The binder covers a patch of strands and loops on its target, a bacterial DUF5655 domain-containing protein. The strands offer tyrosines and charged side chains, one loop presents a lysine and an asparagine, and another carries a histidine and a tryptophan among glycines.

Target sequence: MAQANEVIKDRYEALKAFLLALGDDVQIKELKNYIAFKRIRNFACIEFSPQAGKIYAYIKVNPGSVNIIEGFTRDVRNIGHWGTGDLEITIISDDDIERAKPLLARSYEIN

The binder is a nanobody, starting from this sequence: EVQLVESGGGLVQPGGSLTLSCAASGFTVGDYPTAWYRQAPGKKRELVAGITHVGNPYYMDSVKGRFTISRDNAKNSVYLQMNSLRAEDTAVYYCATVLKSNDGDYLDESVYDLWGQGTLVTVSS

All structures and outcomes here are computed, and none comes from an assay. Residues are numbered sequentially along each chain, not by an antibody scheme. Each variant changes the binder and is compared with the running best, initially the starting design.

What happens when V54Y puts a tyrosine into CDR2? Predicted affinity is lower. Val54 rests against the target's Tyr56, while the variant cannot be placed reliably, so its contacts are unknown. A compact side chain may fit against this strand more easily than an aromatic ring.

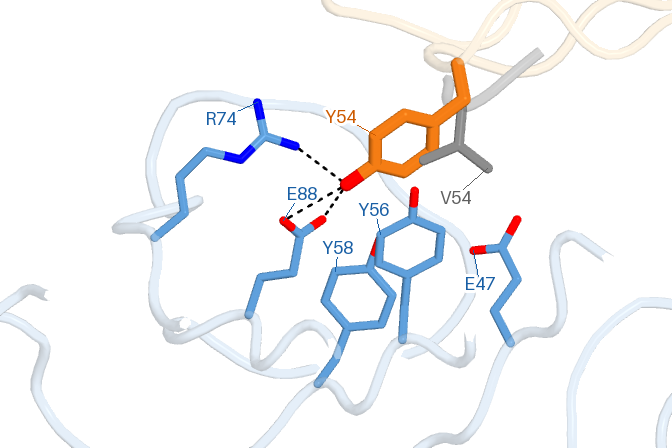
V54Y near the target's Tyr56, Tyr58 and Glu88, with the old side chain in gray, the new one in orange and target residues in blue. Dashes in these pictures mark polar contacts in a single prediction; some don't hold up in repeat predictions, and the text doesn't count them.

How do P33L in CDR1 and Y106R in CDR3 fare together? They are predicted to impair binding severely. Pro33 lies along the target's Gly80, His81 and Trp82, and Tyr106 touches its Lys32, Asn33 and Trp82. Both changes thus alter neighbours of the same tryptophan, but no trustworthy arrangement emerges and neither can be blamed alone.

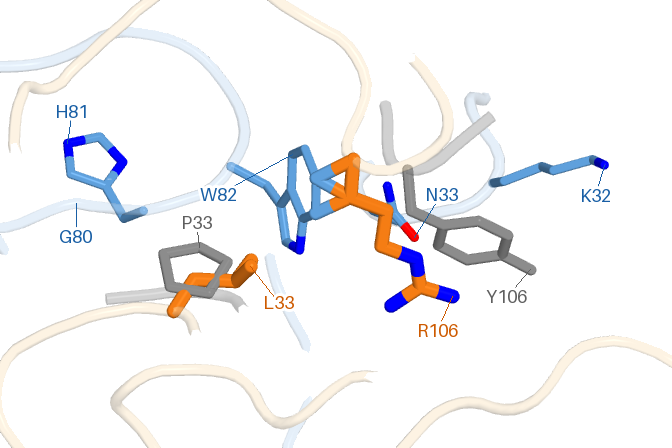
P33L and Y106R with the target's Lys32, Asn33, Gly80, His81 and Trp82.

What about histidines in CDR1 and CDR2, through D31H and T52H? This variant scores below the running best. Asp31 meets the target's Ile79 and Gly80, while Thr52 hydrogen-bonds to its Glu47 and touches Trp82. A ring may be awkward at either position, though the new complex is too uncertain to tell.

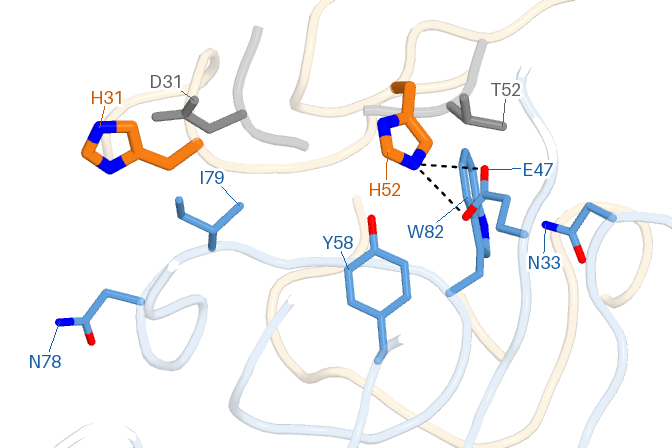
D31H and T52H with target residues including Glu47, Ile79 and Trp82.

Where does the CDR3 pair D103F and Y106G lead? The predicted effect is negative. Phenylalanine cannot make Asp103's side-chain hydrogen bonds to the target's Asn42 and Thr84, and glycine has nothing to replace Tyr106's ring. Either loss could matter, and there is no dependable structure of the variant to consult.

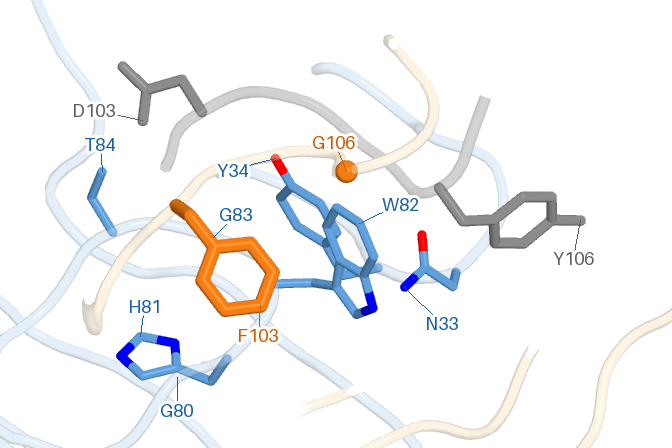
D103F and Y106G laid onto the earlier design's pose, near the target's Tyr34, Trp82 and Thr84.

What does V111N do further along CDR3? It is predicted to improve binding and becomes the running best. Asparagine touches the target's Trp82 as valine does. Elsewhere, the binder's Ser101 gains hydrogen bonds to the target's His81, and Asp103 bonds to the backbone of its Thr84, although Thr52 leaves Trp82. The benefit may be indirect, arising from how CDR3 settles.

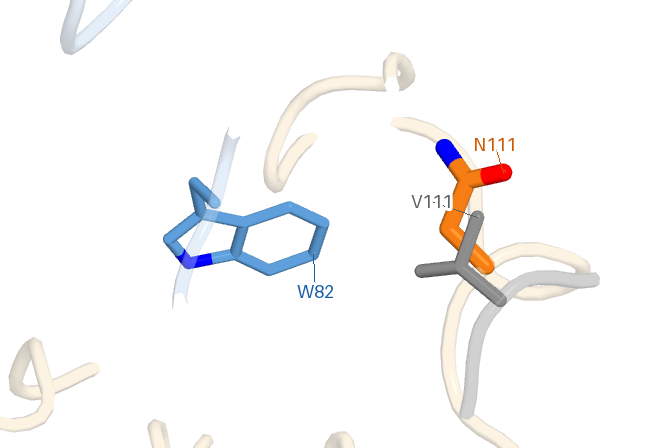
V111N beside the target's Trp82.

And if Y106P puts proline in the middle of CDR3? Predicted affinity is higher, and the change is carried forward. Proline keeps tyrosine's contacts with the target's Lys32 and Trp82 but gives up Asn33. The binder's own Tyr58 now reaches Lys32 and Asn33, and its Asn56 hydrogen-bonds to the target's Glu47. A smaller, stiffer residue may shape CDR3 while letting CDR2 approach.

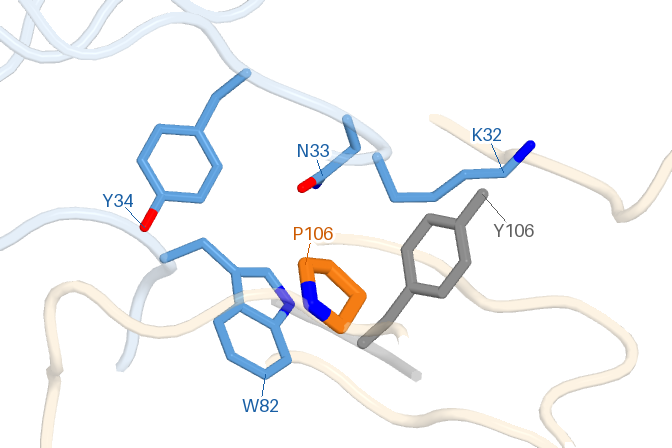
Y106P among the target's Lys32, Asn33, Tyr34 and Trp82.

How does CDR3 take N102L, which swaps an amide for hydrocarbon? The variant scores far below the running best. Leucine retains the backbone hydrogen bond to the target's Gly83, adds another to His81 and touches Trp82. Next door, however, the binder's Asp103 loses its packing against the target's Asn42 and its bond to Thr84's backbone. Disturbing that neighbour may outweigh the gains.

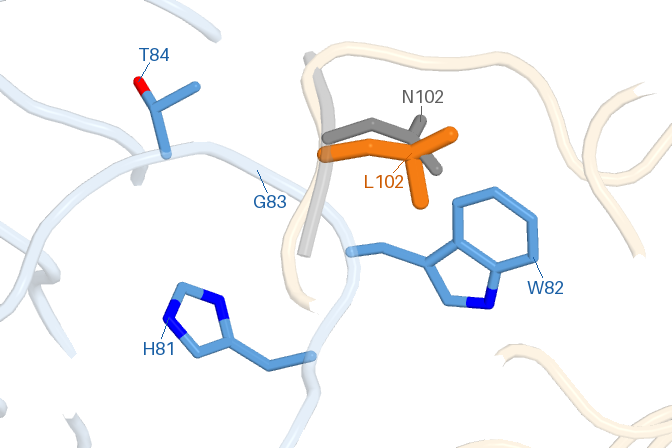
N102L along the target's His81, Trp82, Gly83 and Thr84.

What follows from returning to position 106 with P106Q? The change is predicted to be harmful. Glutamine touches the target's Lys32 and Trp82, like proline, and Asn33 as well. Yet in CDR1, Asp31 loses its backbone bond to the target's Gly80, and Pro33 parts from Gly80 and His81. Proline's value may lie in how it seats the whole binder.

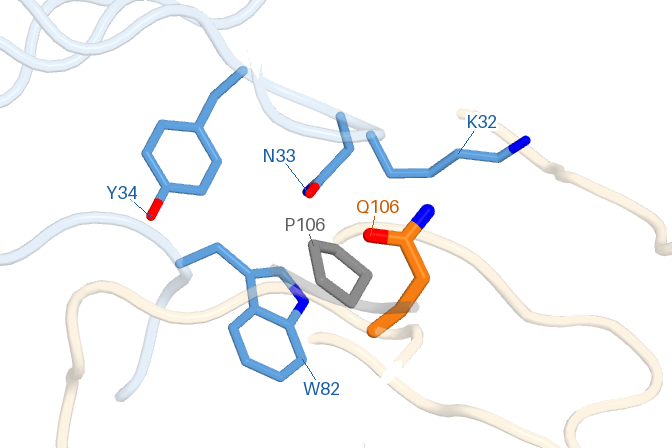
P106Q with the target's Lys32, Asn33, Tyr34 and Trp82.

What if D103T leaves this CDR3 position polar but uncharged? Predicted affinity is much lower. Threonine preserves the backbone hydrogen bond to the target's Tyr34 and still leans on Thr84, but aspartate's hydrogen bonds to Asn42 and Thr84 disappear. A hydroxyl apparently cannot stand in for a carboxylate, whose oxygens accept bonds from several directions.

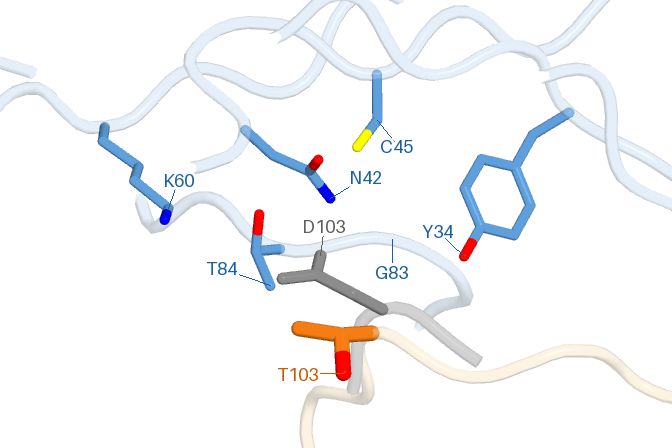
D103T near the target's Tyr34, Asn42 and Thr84.

What comes of combining V54W in CDR2 with S101P in CDR3? The predicted effect is strongly negative. Tryptophan extends beyond valine's partner, the target's Tyr56, to touch Arg74 and hydrogen-bond to Glu88. Proline touches the target's Arg77 and His81 but lacks serine's hydrogen bonds to Ile79 and His81. Bulk at 54 or a constrained backbone at 101 could be responsible, and the pair does not separate them.

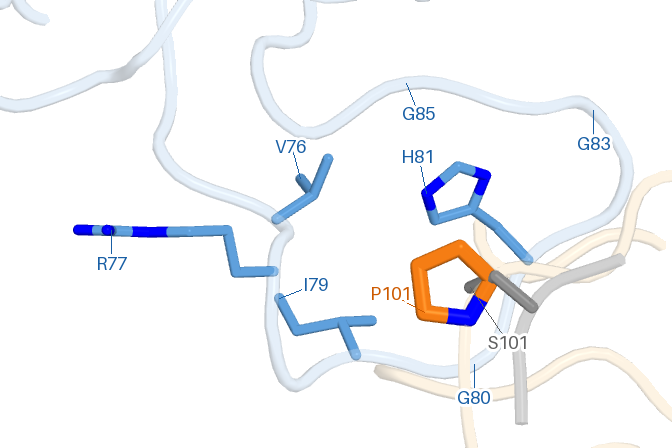
S101P beside the target's Arg77, Ile79 and His81.

How do S101A and L107I, both in CDR3, work out? Together they score above the running best, and both are kept. Alanine stays against the target's His81 without serine's hydrogen bonds, and isoleucine gives up leucine's contact with Lys32. The binder's Asp31 gains a salt bridge to the target's Arg74, and Asn102 a backbone bond to His81, while Asp103 lets go of Asn42. The loops may sit better overall, but neither change earns sole credit.

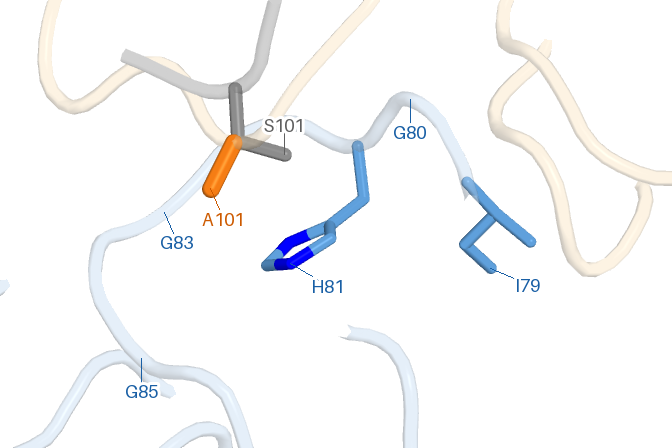
S101A beside the target's Ile79, Gly80 and His81.

What is the result of D31E in CDR1 with P106L in CDR3? The pair is predicted to impair binding. Glutamate keeps the charge, yet only grazes the target's Ile79 and Gly80, losing the Arg74 salt bridge and the Gly80 backbone bond. Leucine meets the same target residues that proline now does: Lys32, Asn33 and Trp82. Extra length at 31 or lost rigidity at 106 could explain the result.

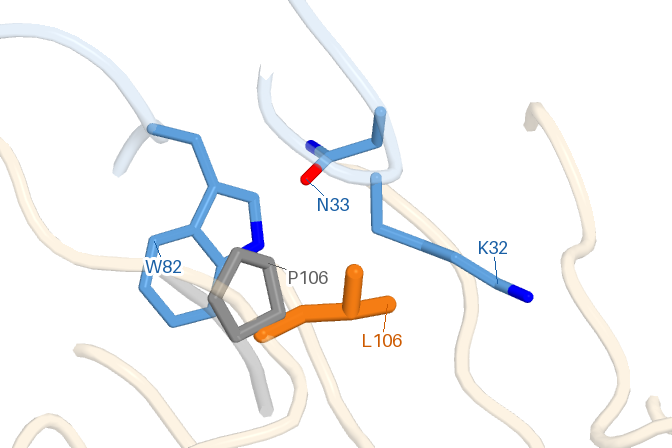
P106L with the target's Lys32, Asn33 and Trp82.

What does D103H bring to CDR3? It scores far below the running best. Histidine maintains the backbone bond to the target's Tyr34 and the packing against Thr84, but not the hydrogen bond to Thr84. The binder's Asp31 also loses its salt bridge. Since threonine at 103 forfeits the Thr84 bond too, that interaction looks important.

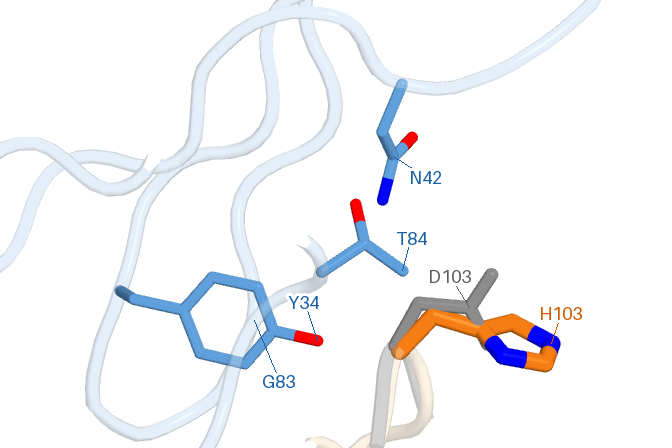
D103H near the target's Tyr34, Asn42, Gly83 and Thr84.

How does the binder respond to P33I in CDR1 and Y58F in CDR2? Its predicted affinity is lower. Isoleucine keeps proline's contacts and adds a backbone bond to the target's Gly80. Phenylalanine, lacking tyrosine's hydroxyl, holds the target's Asn33 but loses Lys32, and the binder's Asp31 salt bridge vanishes. The cost could come from either change.

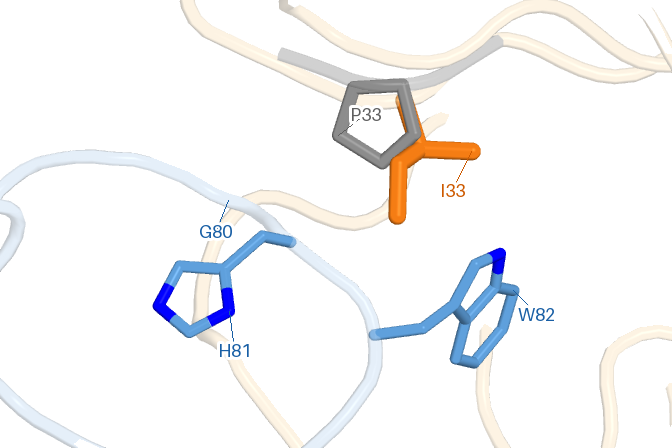
P33I against the target's Gly80, His81 and Trp82.

And what of P33A, alone at the same position? It is predicted to be harmless, scoring about level with the running best, which stays unchanged. Alanine keeps the target's Trp82 and trades packing against Gly80 and His81 for a backbone bond to Gly80. The proline ring therefore seems dispensable when a small residue replaces it.

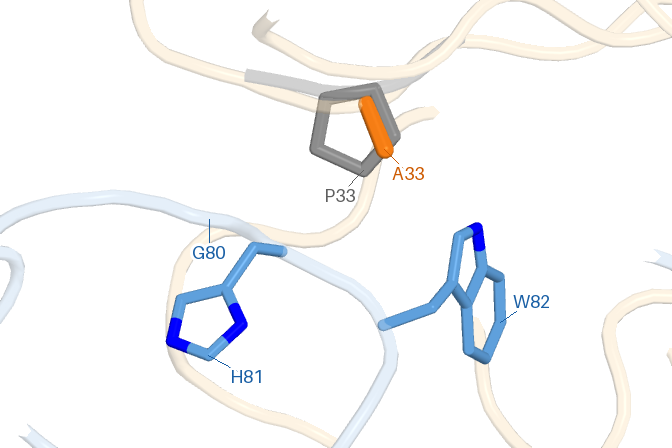
P33A against the target's Gly80, His81 and Trp82.

What happens with Y59P at the end of CDR2? The predicted effect is neutral, and Tyr59 remains in the running best. Both residues hydrogen-bond to the target's Lys32 through their backbone, which probably explains why such different side chains serve about equally.

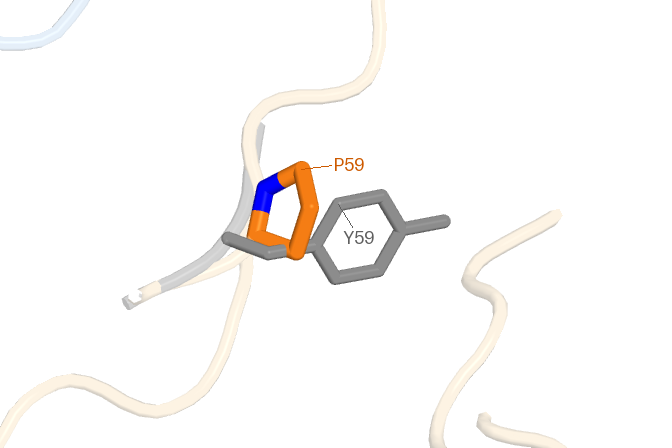
Y59P, with no target residue close enough to be drawn.

Where do Y32L in CDR1 and D103I in CDR3 leave the design? They are predicted to be very harmful. Tyr32 lies against the target's Ile79 and Gly80, and Asp103 makes a hydrogen bond to its Thr84 that isoleucine's side chain cannot. The variant has no reliable placement. The result fits the other replacements of Asp103, though Y32L may contribute.

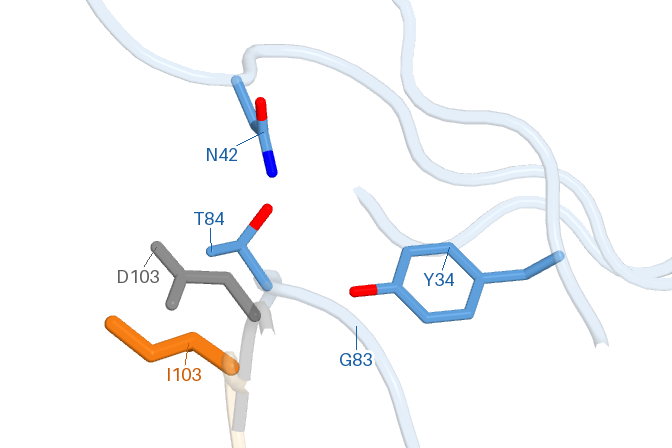
D103I near the target's Tyr34, Asn42, Gly83 and Thr84.

What if H53F exchanges one ring for another in CDR2? The variant scores below the running best. His53 hydrogen-bonds to the target's Tyr58 and Glu88 while touching Ile79 and His81. Phenylalanine keeps the latter contacts and reaches Arg74 but makes neither bond, and CDR1 loses its hold on Arg74 and Ile79. This site seems to favor a ring with polar atoms.

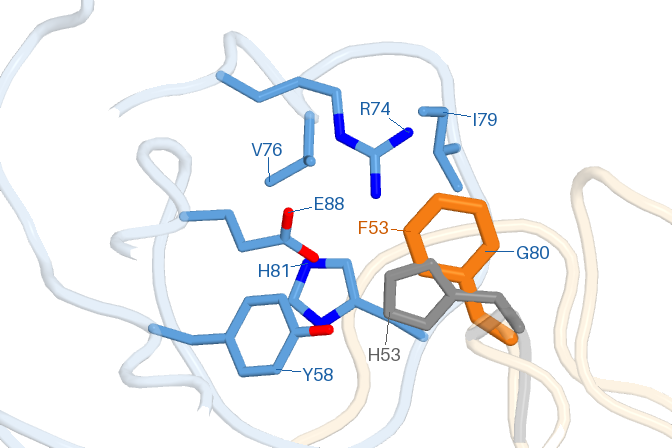
H53F among the target's Tyr58, Arg74, Ile79, His81 and Glu88.

The best design overall carries S101A, Y106P, L107I and V111N. It scores far above the starting design, and its interface is predicted with confidence.

Final sequence: EVQLVESGGGLVQPGGSLTLSCAASGFTVGDYPTAWYRQAPGKKRELVAGITHVGNPYYMDSVKGRFTISRDNAKNSVYLQMNSLRAEDTAVYYCATVLKANDGDPIDESNYDLWGQGTLVTVSS

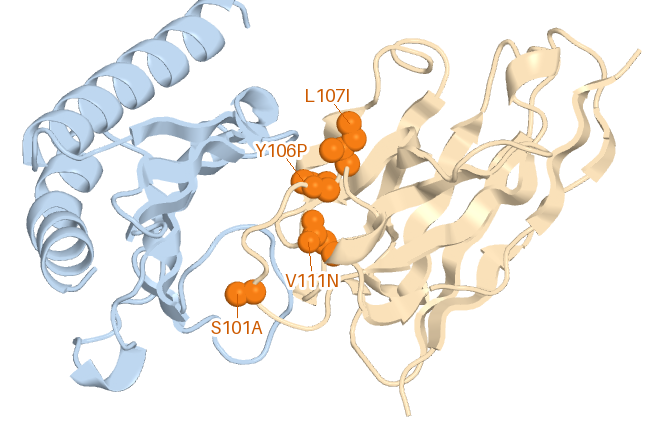
The whole final complex, with the target in pale blue, the binder in pale orange and side chains that differ from the start as orange spheres.

What, then, does this target want from a binder? The predictions favor a close embrace of its loop from Ile79 to Thr84. The binder's Pro33, Val98, Asn102, Pro106, Asn111 and Tyr112 surround the target's Trp82, while the backbones of Asp31 and Asn102 hydrogen-bond to the same loop. The clearest side-chain preferences are polar: aspartate at 103 for the target's Thr84, asparagine over leucine at 102, and histidine at 53 for the target's Tyr58 and Glu88. Proline is favored over tyrosine or glutamine at 106, and asparagine over valine at 111.

Compact residues suit several other binder positions, with valine at 54 and proline or alanine at 33. Alanine at 101, isoleucine at 107 and aspartate at 31 also appear suitable, though the evidence comes only from paired changes. Position 59, which works through its backbone, tolerates proline. The predictions argue against large aromatics at 54, against replacing Asp103, and against hydrophobic substitutes at 53 or 102, even when the new residue reaches additional parts of the target.